Researcher: The target is a Sphingomonas protein with a lysozyme inhibitor LprI-like N-terminal domain, and its sequence, possibly just one domain, is: MMLAIFAFALAVAVPDAGQCPGSSTQEIDACLAGRFDKADAELNRYYKAAIKRLREERELASEQRLVQAERSWVAYRTSECGAVYENWIGGSIRGSMALNCQIRLTRMRTYTIWLHWLTYMDSTPPLLPRPDIESVLAPA

The starting minibinder, 73 residues long, is: MSERTKELRKAALEVLDELKKLREENGELSDEAKLLEEAAKKFIEAVKKGPENEDEITYSGAVFLSVLRWYKQ

Modelled complex:
């Protein structure tokens, strides 16, 4: 009776994979903040693995540039998602939109780090699993 | 105000106090410390606007925690 409506509402309510159902904006935003925390922790894990690989391979110049790139990227993420936040001024969903921005950019960065630093040119398995990128490429 | 927000506020104030001491010792903060200082200040400012400012508090708190974790690694 309500299963089809319930399933559709869940899919619509969570544009990044339907994982933040809630009855209030506060509940949705708290869930999204938790998802961002998880995405951020995953990025840090991949970034640390990339740095470790570069050090072990004695690629010190690449290591230094990756450190600089991550610094610049943290500033970029803050600015881009801050712009998203300001774009929704006066709307009840602007926190959600900015948190979705944080999640999306963070998961895209994790994939980029994996692609550049945690794979091999031959058939050697990657140092970490390929991150799921398909769900973050879908429109919000 | 939620317990998570109270904990983050305490952490942000401690971070700002530590960064003030570092600036006094070294004259200028590193680029990484400047990013952390900005995130902490934005979160504190959001909290100061009052508990009804929930969307800004939640968003800026998440950003602060992320930058803090990145800074400490």
């Amino acid at each position: 009776m309500m299963l089809a409506i319930f399933a559709f509402a869940l899919a619509v309510a969570v544009p990044d994979a339907g994982q933040c159902p809630g009855s209030s904006t506060q509940e949705i935003d708290a869930c999204l903040a938790g998802r961002f925390d998880k995405a951020d922790a995953e990025l840090n894990r991949y970034y640390k693995a990339a740095i470790k690989r570069l050090r072990e391979e004695r690629e010190l110049a690449s290591e230094q540039r990756l450190v600089q790139a991550e610094r610049s990227w943290v500033a970029y993420r803050t600015s881009e998602c801050g712009a998203v936040y300001e774009n929704w001024i006066g709307g009840s969903i602007r926190g959600s939109m900015a948190l979705n921005c944080q999640i999306r950019l963070t998961r895209m960065r994790t994939y980029t780090i994996w692609l550049h630093w945690l794979t091999y040119m031959d058939s050697t398995p990657p140092l970490l699993p390929r991150p799921d990128i398909e769900s973050v490429l879908a429109p919000a | 105000m939620s317990e998570r927000t109270k904990e983050l506020r305490k952490a942000a104030l401690e971070v700002l106090d530590e960064l003030k001491k570092l600036r006094e010792e070294n004259g200028e903060l590193s680029d990484e410390a400047k990013l952390l200082e900005e995130a902490a200040k934005k979160f504190i400012e959001a909290v100061k606007k009052g508990p009804e400012n929930e969307d800004e508090i939640t968003y800026s708190g998440a950003v602060f925690l992320s930058v803090l974790r990145w800074y400490k690694q």

Where do they meet?

Modeller: Mostly on the target's helices. The binder's third helix lies along target F36, D37 and D40, reaching Y85 near one end and V74 near the other, while its second helix meets R71 and A75. All structures and binding outcomes here are computed predictions, with no experimental measurement behind them.

Researcher: The first trial combines R4L and Q73E. Binder R4 has no steady contact, while Q73 rests against target N44 and K48. What happens?

Modeller: Predicted binding is reduced. L4 makes no lasting contact, and E73 only grazes target Y47 and K48. Glutamate forms no salt bridge with that lysine, so its charge may go uncompensated. The start remains the working design.

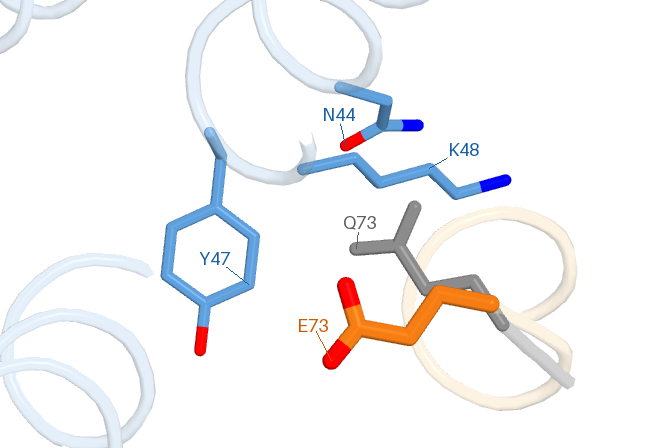
Q73E beside target N44, Y47 and K48, with the old side chain gray, the new one orange and target residues blue. Only one of the repeated predictions is pictured each time, with dashes for its possible hydrogen bonds; a bond that most other predictions lack is treated as absent in the text.

Researcher: What about L35D with W70Y? L35 touches target A75, and W70 lies against R71 and V74.

Modeller: The modelled interaction gets weaker. The pose shifts, Y70 hydrogen-bonds to target D40, and D35 hardly reaches A75. A carboxylate probably suits that nonpolar spot poorly, which could mask any benefit from tyrosine.

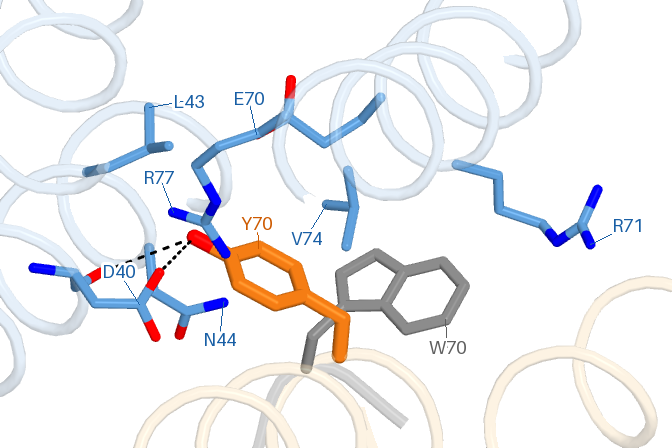
W70Y with target D40, E70, R71 and V74.

Researcher: Next are R4F and Y59M. R4 lacks a stable partner; Y59 hydrogen-bonds to the backbone of target G82 and packs against Y85, A98, L99 and Q102.

Modeller: Expected affinity falls sharply, and the binder cannot be placed reliably. That leaves no contacts to interpret, though flexible methionine may fill this pocket less well than a flat ring.

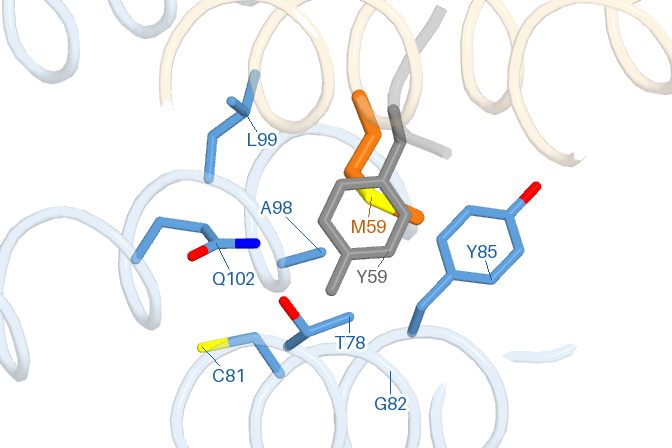
Y59M with target G82, Y85, A98, L99 and Q102.

Researcher: And Y59F in that same pocket, with K10I at a position lacking steady contact?

Modeller: Predicted binding is essentially unchanged. I10 stays out of the interface, and F59 sits against target C81, G82, Y85, A98 and Q102. The ring seems sufficient in this design, even without the hydroxyl. Neither mutation is kept.

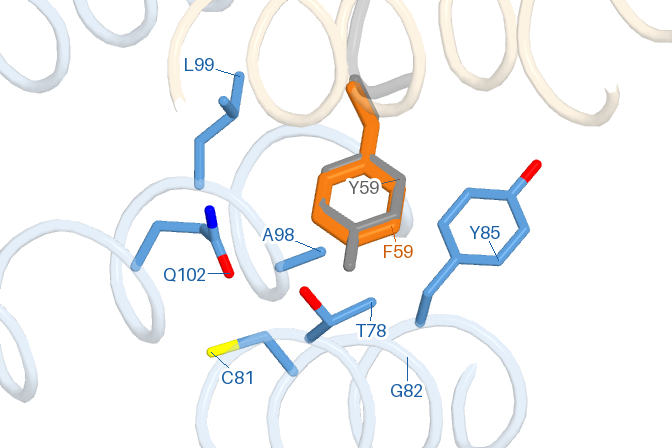
Y59F with target C81, G82, Y85, A98 and Q102.

Researcher: Now S66Q and W70A. S66 touches target F36 and hydrogen-bonds to D40 and R77; W70 covers R71 and V74.

Modeller: The modelled interaction gets much weaker. Q66 bonds to target D37 instead of D40 and R77, and A70 retains only V74. Glutamine may be too long for serine's place, while alanine leaves surface uncovered; either could contribute.

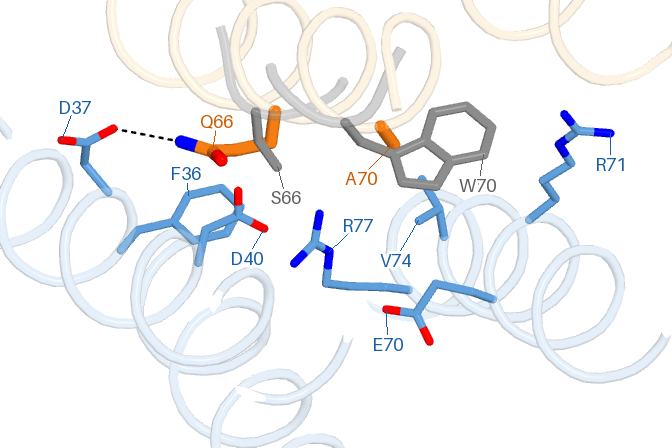
S66Q and W70A with target F36, D37, D40, R71, V74 and R77.

Researcher: How about E54Q and L65A? E54 packs against and hydrogen-bonds to target Q26, and L65 just brushes D37.

Modeller: This pair is expected to enhance affinity, and both enter the working design. Q54 keeps the packing without the hydrogen bond, A65 loses contact, and binder R69 gains a salt bridge to target D40. Shedding a negative charge near an acidic surface may help, as may trimming leucine, but the effects cannot be separated.

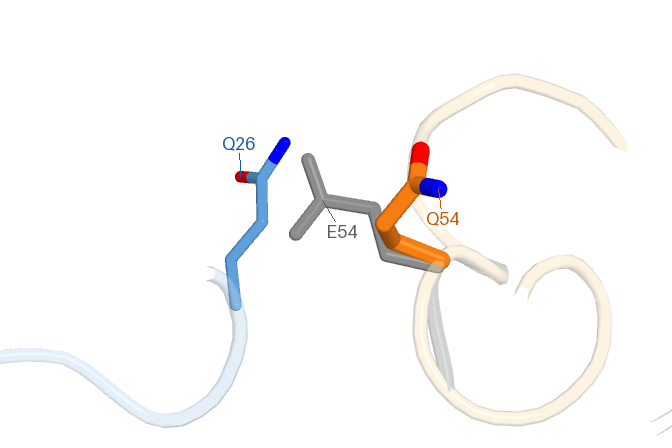
E54Q beside target Q26.

Researcher: Then D55F and Q73W. In the working design, D55 forms a salt bridge with target R94, and Q73 hydrogen-bonds to N44 and touches K48.

Modeller: Predicted binding holds about level, so neither is adopted. F55 lies against target Y85 and R94, while W73 finds no steady partner. New aromatic packing may offset the lost polar contacts.

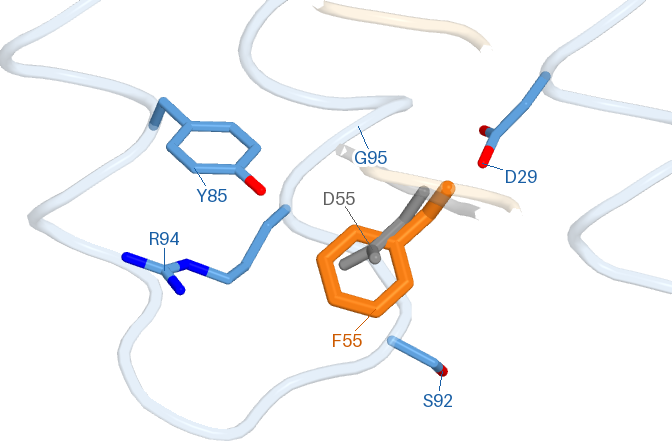
D55F with target D29, Y85 and R94.

Researcher: What of D55K with A62H? D55 pairs with target R94, and A62 sits against F36.

Modeller: Predicted binding is greatly reduced. The pose moves, K55 forms a salt bridge with target D29 and hydrogen bonds with T25 and the S92 backbone, and H62 meets A33 and F36. Histidine may be too bulky here, or the reversed charge may pull the helix out of position.

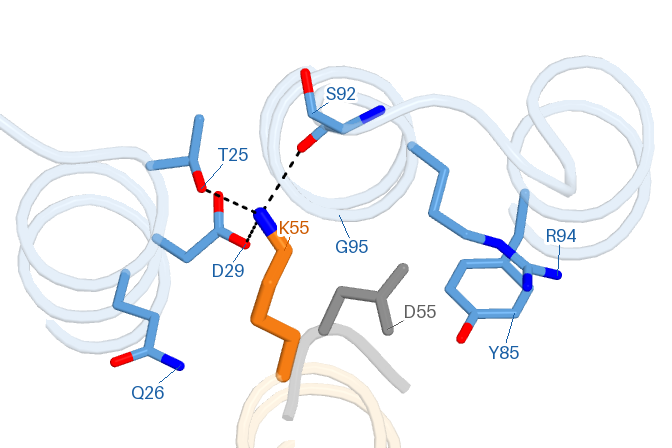
D55K with target T25, Q26, D29, S92 and R94.

Researcher: Suppose D55Y comes with W70Q, replacing the partner of target R94 and the ring against R71 and V74?

Modeller: The modelled interaction weakens. Y55 packs against target Y85 and R94, and Q70 touches only V74. Since a similar ring at 55 was tolerated, the lost coverage at 70 is the likelier cause.

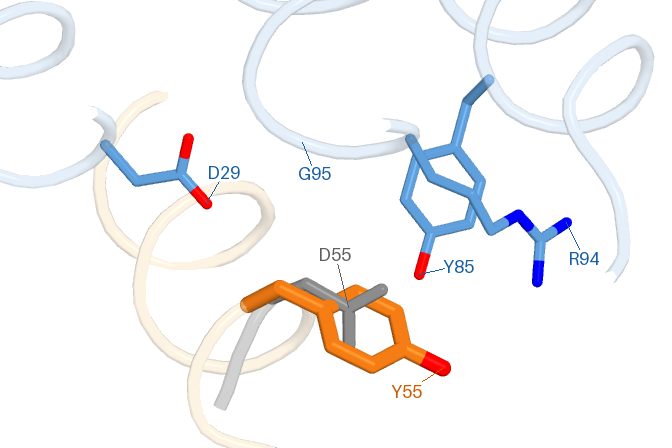
D55Y with target D29, Y85 and R94.

Researcher: Next, R4T and Q73K. R4 now has a salt bridge to target D37, and Q73 contacts N44 and K48.

Modeller: There is little change in predicted binding, and the working design stands. Neither new residue holds a contact, which suggests the old ones are dispensable, although added packing by binder L35 and R69 may compensate.

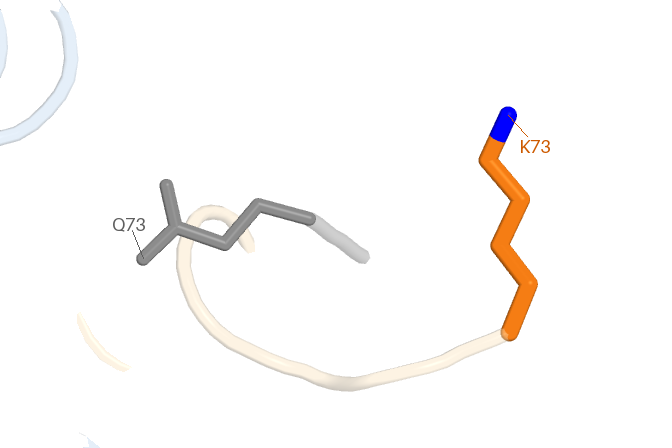
Q73K, with the old binder laid onto the new pose and no target residue near enough to draw.

Researcher: And A39Q with W70H? A39 has no steady contact, and W70 still rests on target R71 and V74.

Modeller: Predicted binding is improved, and both are carried forward. H70 hydrogen-bonds to target D40 and packs against L43 and V74, while Q39 skims T78. Binder L35 adds V74 and T78, and Y59 switches its hydrogen bond to Q102. A compact polar ring plausibly suits this border between acidic and nonpolar surface, though Q39 may share the credit.

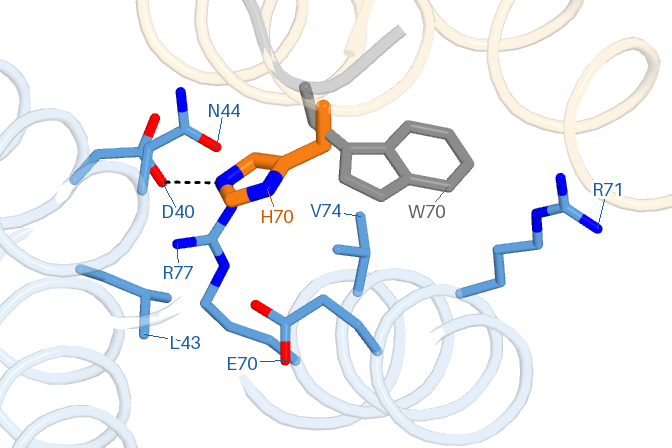
W70H with target D40, L43, R71 and V74.

Researcher: Now V63I and R69Q. V63 lightly touches target F36, T78 and Q102. R69 forms salt bridges with D37 and D40 and lies along A41 and N44.

Modeller: These are expected to reduce affinity. I63 presses against target Q102, which loses its bond to binder Y59, and Q69 scarcely reaches N44. Losing the positive charge beside the aspartates is a likely cost.

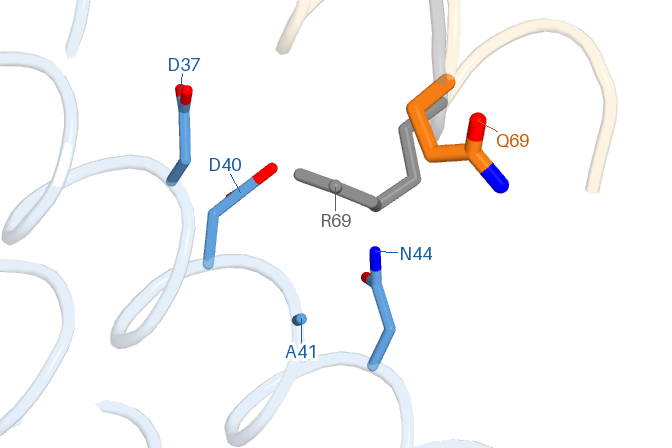
R69Q with target D37, D40, A41 and N44.

Researcher: What about E32R and Y59F? E32 has a salt bridge to target R71; Y59 fills its pocket and bonds to Q102.

Modeller: The modelled interaction gets weaker. R32 puts a positive charge beside target R71, and F59 keeps the packing without the hydrogen bond. Repulsion probably matters, and the hydroxyl may count for more in this design than earlier.

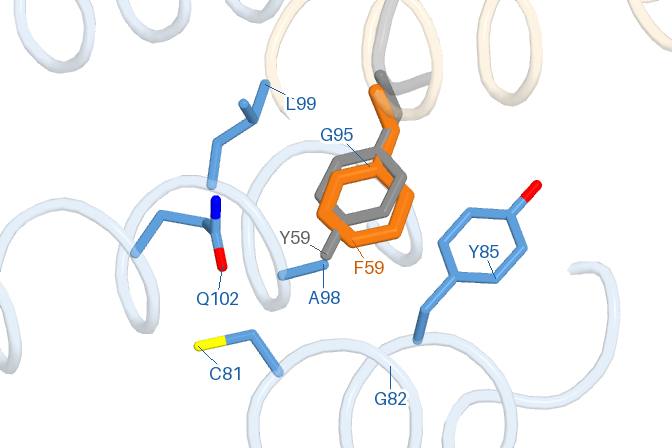
Y59F with target Y85, A98, L99 and Q102.

Researcher: Then D55E and H70N. D55 now only grazes target D29 and G91, while H70 bonds to D40 and touches L43 and V74.

Modeller: Expected affinity stays about the same, and neither is retained. N70 preserves the D40 bond and V74 contact but loses L43. E55 hydrogen-bonds to target Y85 and packs against R94 and G95, perhaps making up the difference.

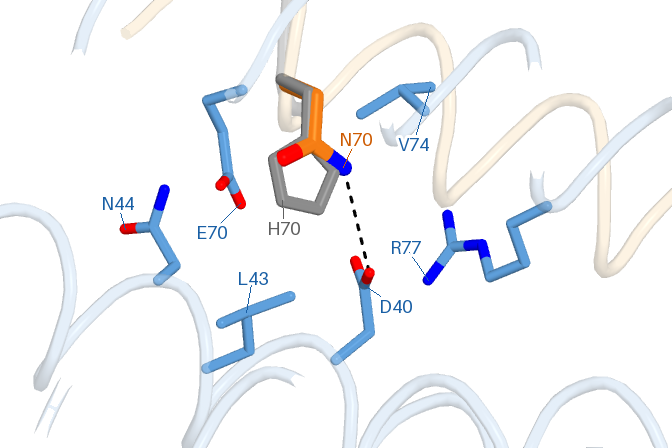
H70N with target D40, L43 and V74.

Researcher: How do L35N and H70I fare? L35 covers target V74, A75 and T78, and H70 spans D40, L43 and V74.

Modeller: Predicted binding drops steeply. N35 barely reaches that patch, and I70 keeps only V74. The pair seems mismatched at both places: an amide faces largely nonpolar surface, and a hydrocarbon cannot hydrogen-bond to D40.

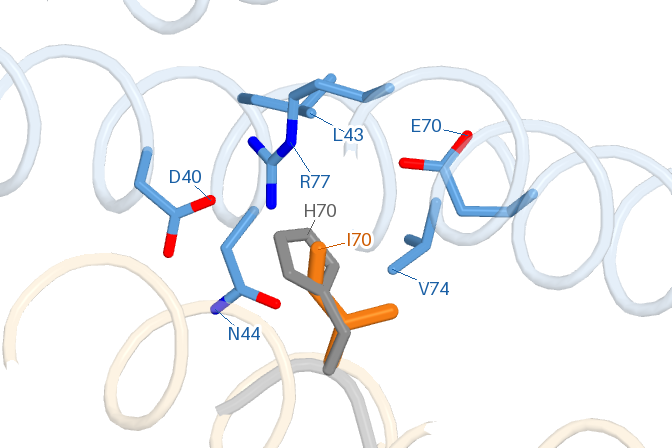
H70I with target D40, L43 and V74.

Researcher: And D55Y with R69Y? D55 lies loosely by target D29 and G91; R69 pairs with D37 and D40.

Modeller: Predicted binding is reduced. Y55 meets target S92 and R94, and Y69 packs against D40 and hydrogen-bonds to N44. As with glutamine at 69, neutral contacts apparently cannot replace arginine's salt bridges.

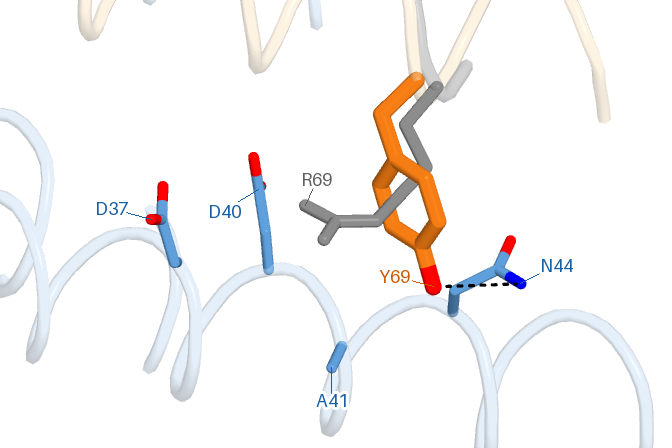
R69Y with target D37, D40, A41 and N44.

Researcher: Next come E32K and S66N. E32 pairs with target R71, and S66 touches F36 while bonding to D40 and R77.

Modeller: The modelled interaction becomes far weaker. K32 brings like charge close to target R71. N66 keeps serine's hydrogen bonds, but binder A62 loses F36 and R69 loses packing. Repulsion and crowding by the larger side chain could both contribute.

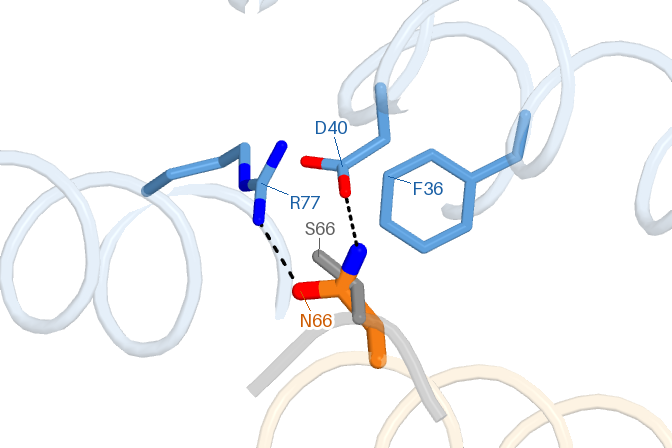
S66N with target F36, D40 and R77.

Researcher: What about Y59F with H70N? Y59 hydrogen-bonds to target Q102, and H70 to D40.

Modeller: Together they are expected to reduce affinity. F59 still fills the pocket and N70 touches V74, but both hydrogen bonds disappear and binder R69 loses packing. Each mutation appeared in a neutral trial, so their tolerance seems to depend on the rest of the interface.

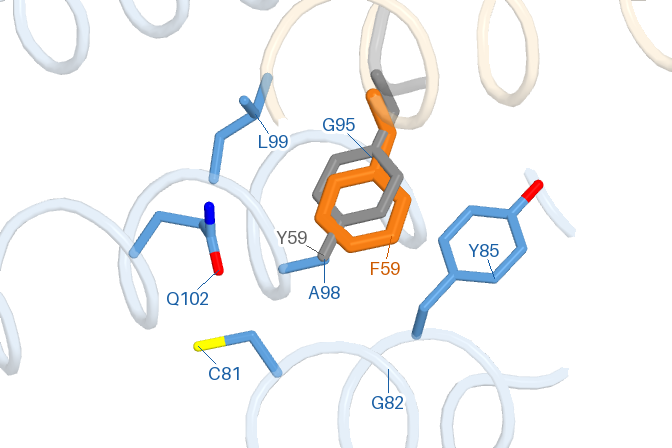
Y59F with target C81, G82, Y85, A98, L99 and Q102.

Researcher: Which design comes out best overall?

Modeller: The one carrying A39Q, E54Q, L65A and W70H, with a confidently modelled interface and much stronger predicted binding than the start. Its sequence is: MSERTKELRKAALEVLDELKKLREENGELSDEAKLLEEQAKKFIEAVKKGPENQDEITYSGAVFASVLRHYKQ

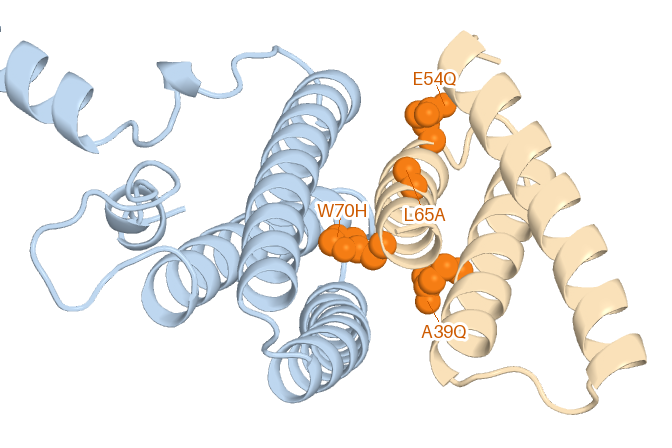
The final complex, with the target pale blue, the binder pale orange and side chains that differ from the start as orange spheres.

Researcher: So what does this target want from a binder?

Modeller: Mutations came in pairs, so single-position preferences are inferences. The predictions favor an aromatic ring at binder 59, preferably tyrosine, against target Y85, A98, L99 and Q102, with small alanine at 62 and serine at 66 beside F36. Around target D37 and D40, they favor arginine at binder 69 and a compact hydrogen-bonding ring, histidine, at 70. The second helix does best with glutamate at 32 facing target R71 and leucine at 35 over V74, A75 and T78.

Glutamine at 54 and alanine at 65 help as a pair, while binder positions 4, 55 and 73 tolerate some substitutions. The predictions argue against positive charge at 32, polar residues at 35, methionine at 59, added bulk at 62 or 66, neutral residues at 69 and aliphatic side chains at 70.